The target is the copper chaperone CopZ from Lactococcus.

Target sequence: MEKEKFEIKGMTCDHCVMHVTSALENLEGVKSAKVSLKKNEALVKFDADITPVDQMVLAVKDAGYELVR

Starting binder: SSGNIKTGAKIIAEGADSMPPEVLIKATEIILKAIEKGEVKLSKEEMRAIIRSIAKEAQKNEELYKFWIKNQKAFAKALKQ

In silico complex, binder last:
């Protein structure tokens, strides 16, 4: 279980925060995602063996945003 | 046989970038089904390598991403056996 902060680009409102949170928390290996609009960050608790960071990048991209590795 | 499945797993882990996406999907489905039926058991390292290879190739191909999303519970179950 890993806990890591990622920069999130493209968030401009609280609606964006909900989309990014949902995109990450729908991933099987993600336990929680704490998304901050003010910091442009997500603090993610995840099992990297189940959900590699590459898949988090894709899920956030599919939601319309960018997770910086 | 279980030998063929383990060889296929190694090919995916090491060469997914040279496989057509549809071949990669079908090969992975065969492996996941064999694991579910108890016909083969992959180590955590072997399963981790497959998951990472698919995740990397999915960045270049939407169908692989959709395949991974659809099957992520099966991947998680196979990893935990």
């Amino acid at each position: 279980m890993e806990k890591e902060k990622f920069e999130i680009k493209g968030m401009t409102c609280d609606h964006c925060v909900m989309h990014v949170t949902s995109a990450l928390e729908n991933l099987e290996g993600v336990k929680s995602a704490k998304v901050s609009l003010k910091k442009n960050e997500a603090l993610v608790k995840f099992d990297a063996d189940i959900t590699p960071v590459d898949q988090m990048v894709l899920a956030v991209k599919d939601a319309g945003y960018e997770l910086v590795r | 046989s279980s030998g063929n499945i383990k060889t296929g797993a190694k090919i995916i882990a090491e060469g997914a970038d040279s496989m057509p996406p549809e071949v990669l999907i079908k090969a992975t489905e065969i492996i996941l089904k064999a694991i579910e039926k108890g016909e083969v058991k992959l180590s955590k390292e072997e399963m981790r390598a497959i998951i990472r290879s698919i995740a990397k190739e999915a960045q270049k191909n939407e169908e692989l991403y959709k395949f991974w999303i659809k099957n992520q519970k099966a991947f998680a179950k196979a990893l935990k056996q």

All structures here are computed, and the effects on binding are estimates drawn from them that no experiment has tested.

The first trial is Y65R, in helix 4 of the binder, where the tyrosine rests against the target's L58, A59 and D62. Scoring against the target puts its predicted binding far below that of the starting design, which remains the reference. The model cannot place the variant reliably. Arginine could in principle pair with D62, but it is probably a poor substitute for a flat ring over the nonpolar L58 and A59.

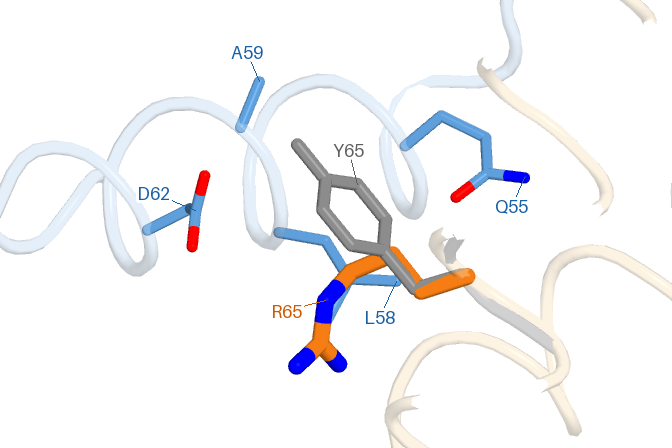
Y65R overlaid on the earlier pose near target Q55, L58, A59 and D62, with the old side chain gray, the new one orange and target residues blue. Each close-up shows one of several predicted models, with close polar atoms joined by dashes; some don't hold up in repeat predictions, and the text doesn't count them.

Next is R48Y, in binder helix 3, where the arginine lies against the target's D49 and forms a salt bridge with it. The model expects binding to fall sharply. No dependable binding mode emerges, so it is unclear whether the lost charge or the added rigid ring is responsible.

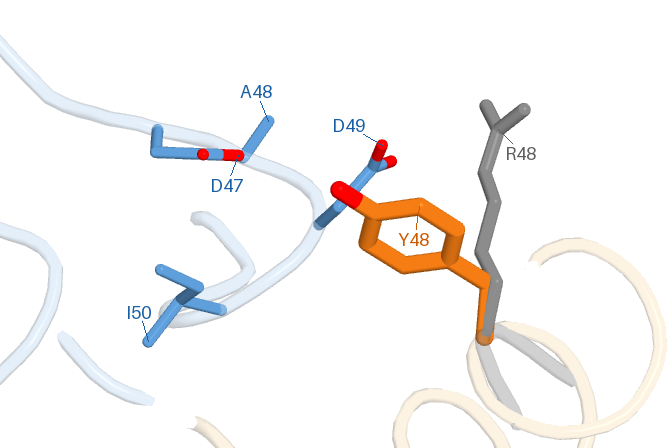
R48Y overlaid on the earlier pose, beside target D47, A48, D49 and I50.

W68F changes a helix 4 tryptophan that sits on the target's L27, T51 and Q55. In silico, affinity declines steeply relative to the reference. The variant's position on the target is uncertain. Phenylalanine is still aromatic, but its single ring may be too small to span this patch.

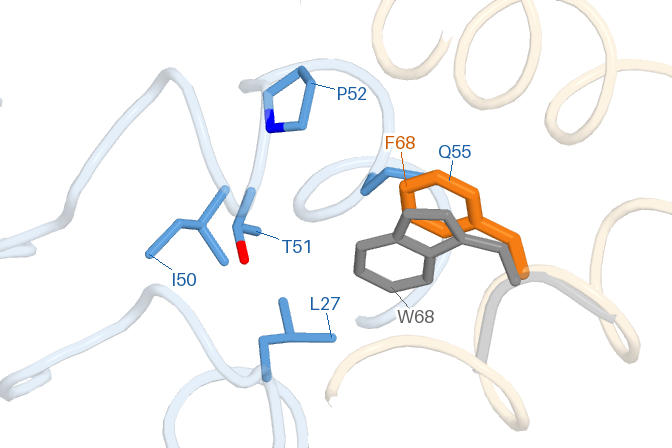
W68F overlaid on the earlier pose, with target L27, I50, T51, P52 and Q55.

I51N replaces a helix 3 isoleucine that touches the target's P52. Its predicted binding comes out above the reference, and the change is carried forward. The asparagine hydrogen-bonds to the backbone of the target's D49 and I50, while binder L79 loses contact with D49. Exposed backbone in a loop offers polar groups that isoleucine cannot satisfy, so a short amide probably suits this spot better.

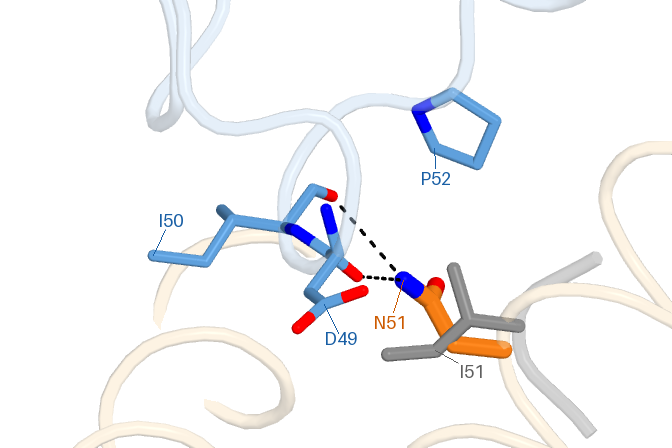
I51N beside target D49, I50 and P52.

On the I51N design, L79Y changes a helix 4 leucine that leans on the target's I50. The model expects a large drop in binding. It finds no trustworthy arrangement for the complex, so contacts offer no explanation. The longer, stiffer side chain may be hard to accommodate in this version of the binder.

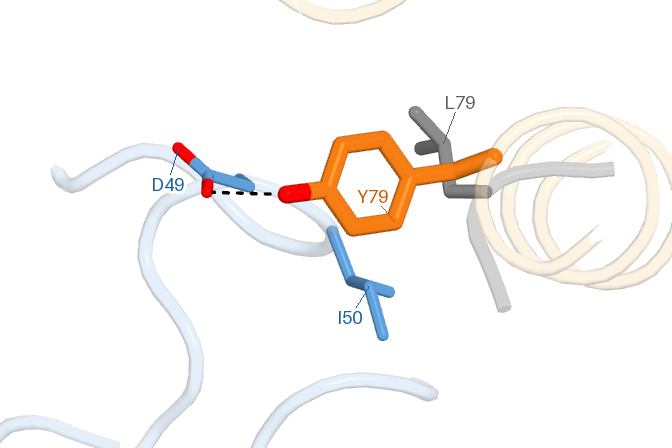
L79Y beside target D49 and I50.

A76L enlarges a helix 4 alanine that lies against the target's E28 and I50. Computed affinity falls far below the reference, and the variant does not dock convincingly. An alanine that already reaches the target suggests a close approach, where leucine would likely push the helix away.

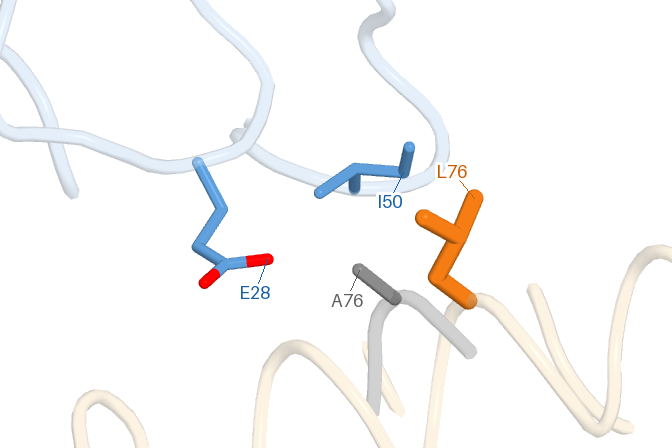
A76L beside target E28 and I50.

L79W swaps the binder's leucine on target I50 for tryptophan. Scoring predicts much weaker binding than for the reference. The binding mode is again unresolved. Tryptophan is amply hydrophobic, so its size or shape is the likelier difficulty.

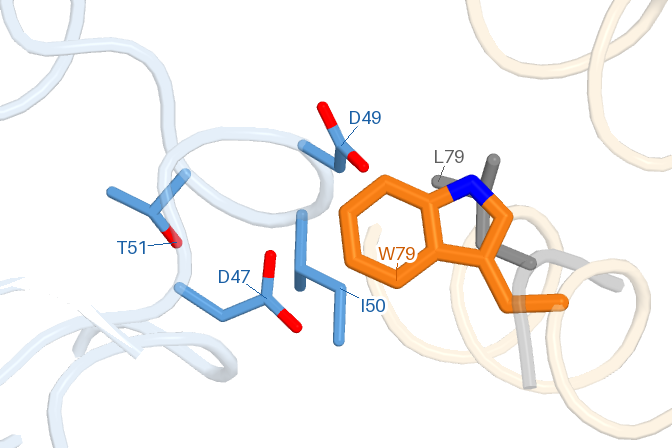
L79W overlaid on the earlier pose, near target D47, D49, I50 and T51.

W68F comes up again, now with N51 in the binder and the tryptophan still covering the target's L27, T51 and Q55. The model expects binding to fall a long way, and it cannot settle on a placement. The same result in both backgrounds supports the idea that this patch needs the full indole ring.

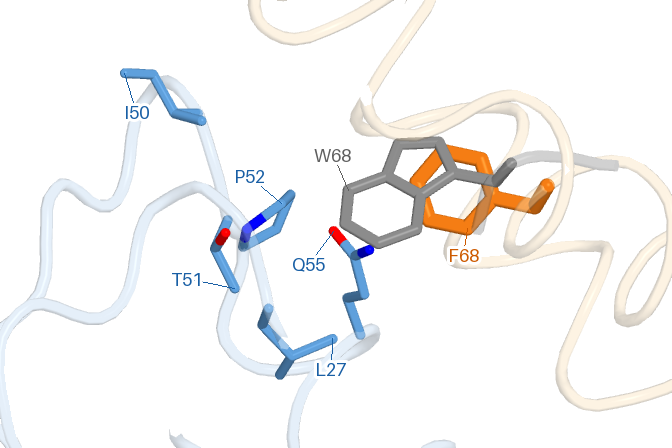
W68F with target L27, I50, T51, P52 and Q55.

Q59V changes a helix 3 glutamine that hydrogen-bonds to the backbone of the target's D54 and lies along D54 and L58. In silico, affinity declines sharply. Valine still touches both residues but cannot make the hydrogen bond, and binder W68 loses contact with the target's L27. The missing amide is a likely cause, and valine's lower preference for helices may add to it.

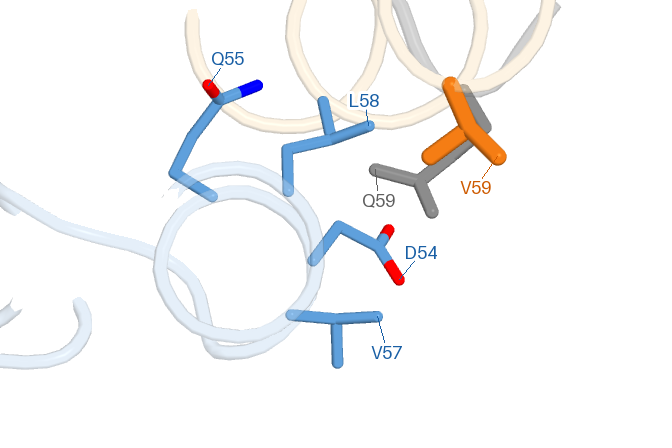
Q59V near target D54, Q55, V57 and L58.

A58H alters the adjacent binder residue, an alanine that only grazes the target's Q55 and L58. Its predicted binding lands far below the reference. The histidine does press against both residues and hydrogen-bonds to Q55, while binder Q59 trades its bond to the backbone of target D54 for one to the side chain. The ring may be displacing a useful neighbor, so extra contacts need not mean a better fit.

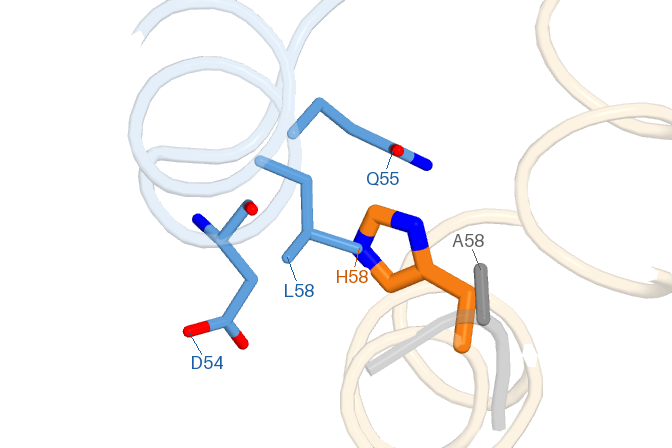
A58H beside target D54, Q55 and L58.

K80R changes a lysine near the end of helix 4 that touches the target's I50. The model expects binding to rise substantially, and I51N/K80R becomes the reference. Arginine keeps the I50 contact and adds both a salt bridge to the target's E28 and a hydrogen bond to its backbone. The charge is the same as before, so the gain probably comes from the reach of the guanidinium group and its ability to donate hydrogen bonds in several directions.

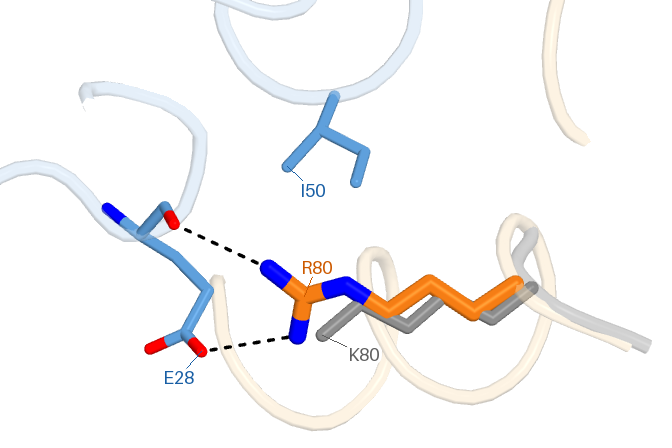
K80R with target E28 and I50.

L79Y is now tried next to the new arginine, again replacing the binder's leucine on target I50. Computed affinity is about on par with the reference, and the change is not kept. Tyrosine touches the target's D49 and I50 and hydrogen-bonds to D49, and binder N51 picks up contact with target P52. In exchange, binder A76 loses I50 and R80 loses its bond to the E28 backbone, so gains and losses may cancel. The same change was very costly earlier, which suggests that R80 steadies the interface enough to tolerate it.

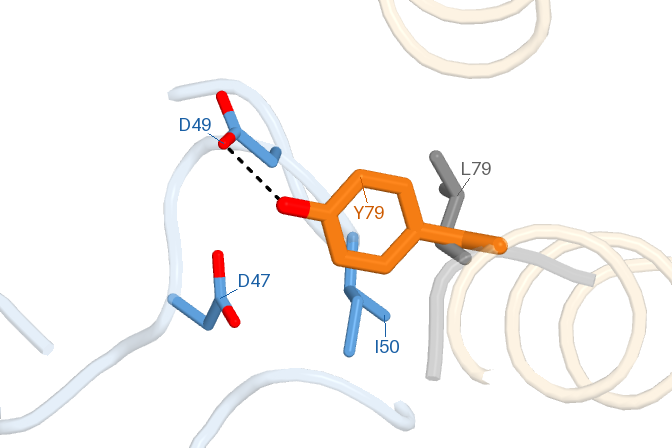
L79Y near target D47, D49 and I50.

R80Q replaces the binder arginine that touches target I50 and holds E28 by both side chain and backbone. Scoring places its predicted binding below the reference. Glutamine keeps only the I50 contact. A shorter, neutral side chain apparently cannot engage E28, which supports that interaction as the source of arginine's advantage.

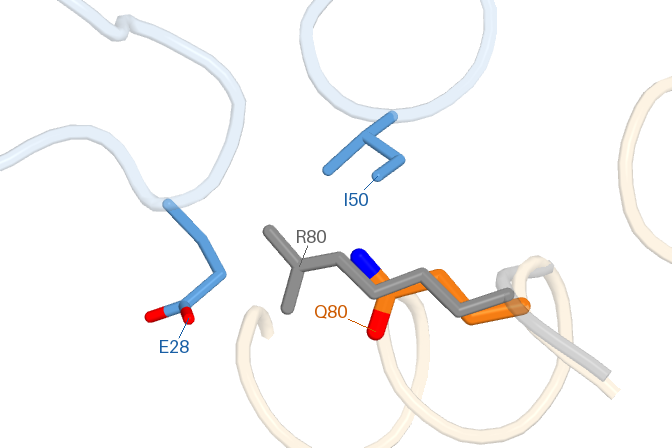
R80Q with target E28 and I50.

Q59V returns on the I51N/K80R design, where the glutamine still bonds to the target's D54 backbone and touches D54 and L58. The model expects binding to fall, though less steeply than last time. Valine now touches only D54. The backbone of binder A55 gains a hydrogen bond to target Q55, but binder R52 loses a salt bridge to D49 and W68 again comes away from L27. Glutamine here seems to help seat the whole interface.

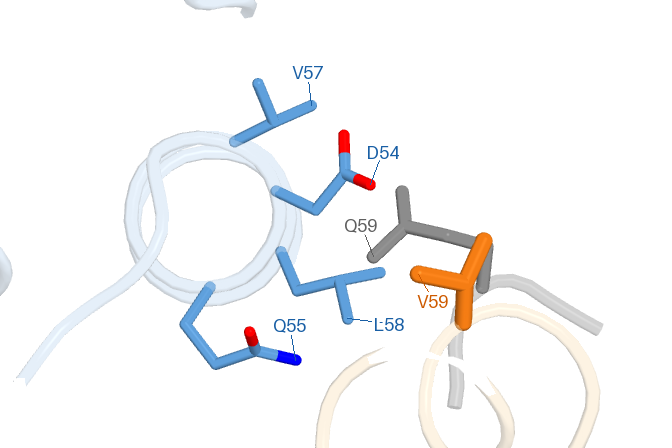
Q59V near target D54, Q55, V57 and L58.

A58K puts lysine in place of the binder alanine that skims the target's Q55 and L58. In silico, affinity drops far below the reference. The lysine finds no lasting partner, and although binder Y65 gains contact with target A59, binder Q59 loses its hold on both D54 and L58. As with histidine, a large side chain here seems to unsettle the neighboring glutamine.

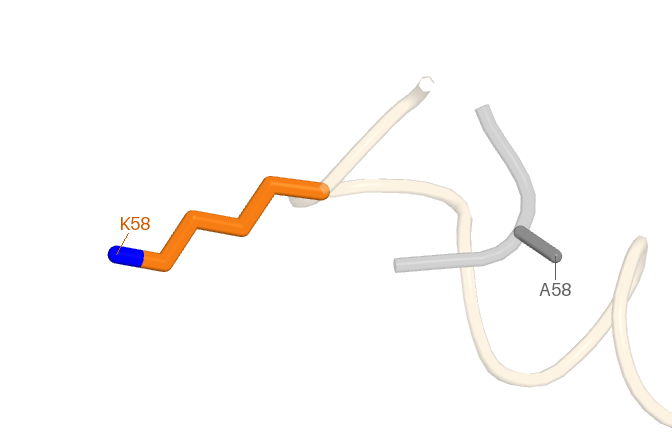
A58K with the old binder overlaid on the new pose and no target residue close enough to be drawn.

A58S changes the same alanine, at the edge of the target's Q55 and L58, to serine. Its predicted binding comes out above the reference, and it is carried forward to give I51N/A58S/K80R. Serine makes the same faint contact as alanine, so the contacts do not explain the gain. Its small size does plausibly let binder Q59 stay in place.

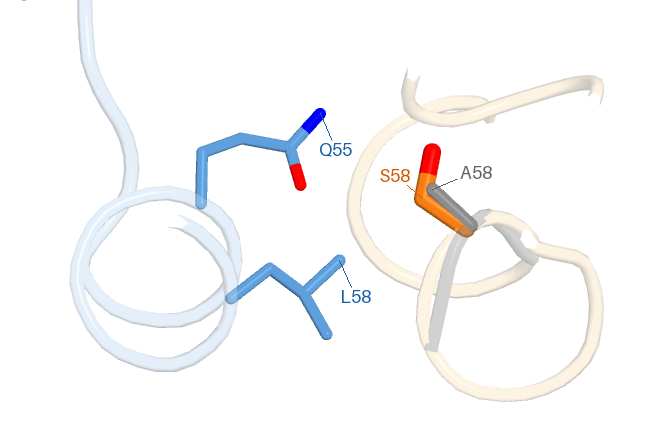
A58S beside target Q55 and L58.

L79R puts a charge on the binder position where leucine meets target I50. The model expects a steep fall in binding and gives no reliable picture of the complex. Although the target's acidic D49 is nearby, arginine probably covers I50 less well than leucine or tyrosine can.

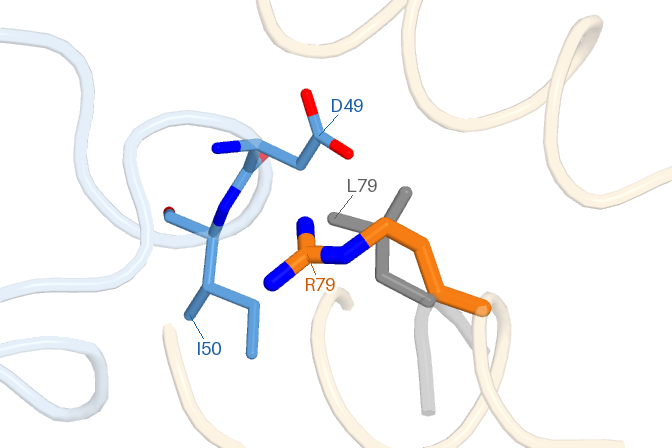
L79R overlaid on the earlier pose, beside target D49 and I50.

A55H enlarges a helix 3 alanine that sits against the target's P52 and Q55. Computed affinity declines sharply, and the variant has no well-defined position on the target. As with binder A76, there is probably room for little more than a methyl group.

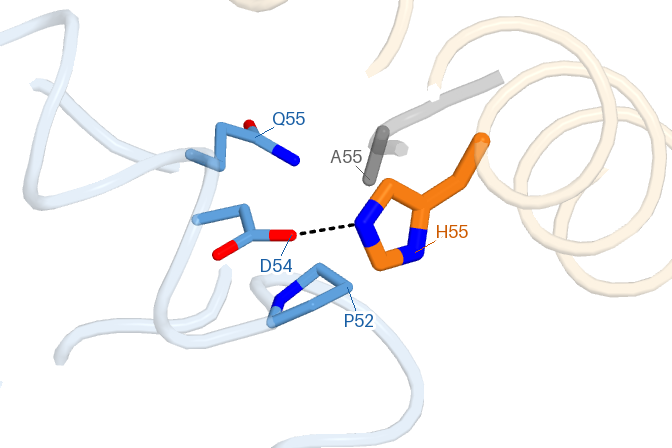
A55H near target P52, D54 and Q55.

R48A trims the binder arginine that touches and salt-bridges the target's D49. Scoring leaves its predicted binding roughly level with the reference, so the arginine stays. Alanine still touches D49 without the salt bridge, and binder A76 loses contact with target I50. The bridge seems dispensable here, perhaps because binder R52 also pairs with D49. That points to the ring as the trouble with R48Y, although that trial used the starting design.

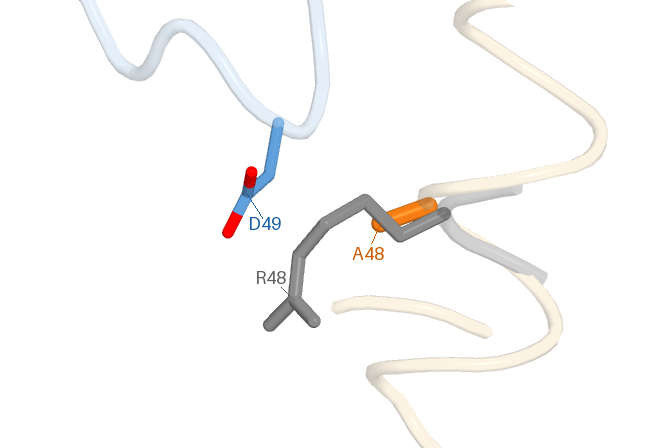
R48A beside target D49.

The best design overall is I51N/A58S/K80R, with a confidently modeled interface and predicted binding far above that of the start.

Final binder: SSGNIKTGAKIIAEGADSMPPEVLIKATEIILKAIEKGEVKLSKEEMRAINRSIAKESQKNEELYKFWIKNQKAFAKALRQ

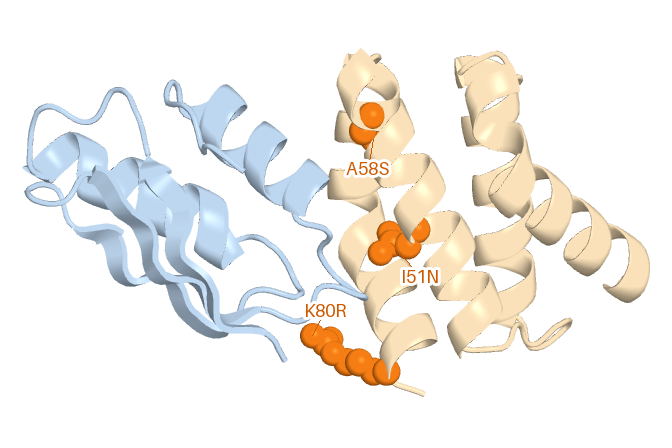
The final complex, with the target pale blue, the binder pale orange and the side chains that differ from the start as orange spheres.

The predictions favor a binder that covers CopZ's nonpolar patches with well-fitted side chains: W68 over the target's L27, T51 and Q55, Y65 on L58, and L79 on I50. Around these, they favor polar groups that reach the target's backbone, namely N51 to D49 and I50, Q59 to D54, and R80 to E28, where it also forms a salt bridge. Binder Q72 bonds to the backbone of target N26 and E28 in the same way, but was never varied. Also untested is binder E62, which sits close to the like-charged target D62.

Binder positions 55, 58 and 76 appear to need small side chains, with serine preferred at 58, while position 48 accepts arginine or alanine. The predictions argue against bulk at those small positions, a smaller ring at 68, valine at 59 and glutamine at 80. They also disfavor arginine at 65 or 79, despite the acidic target residues nearby, and aromatic rings at 48 or 79, where the best result was tyrosine breaking even at 79 with R80 in place.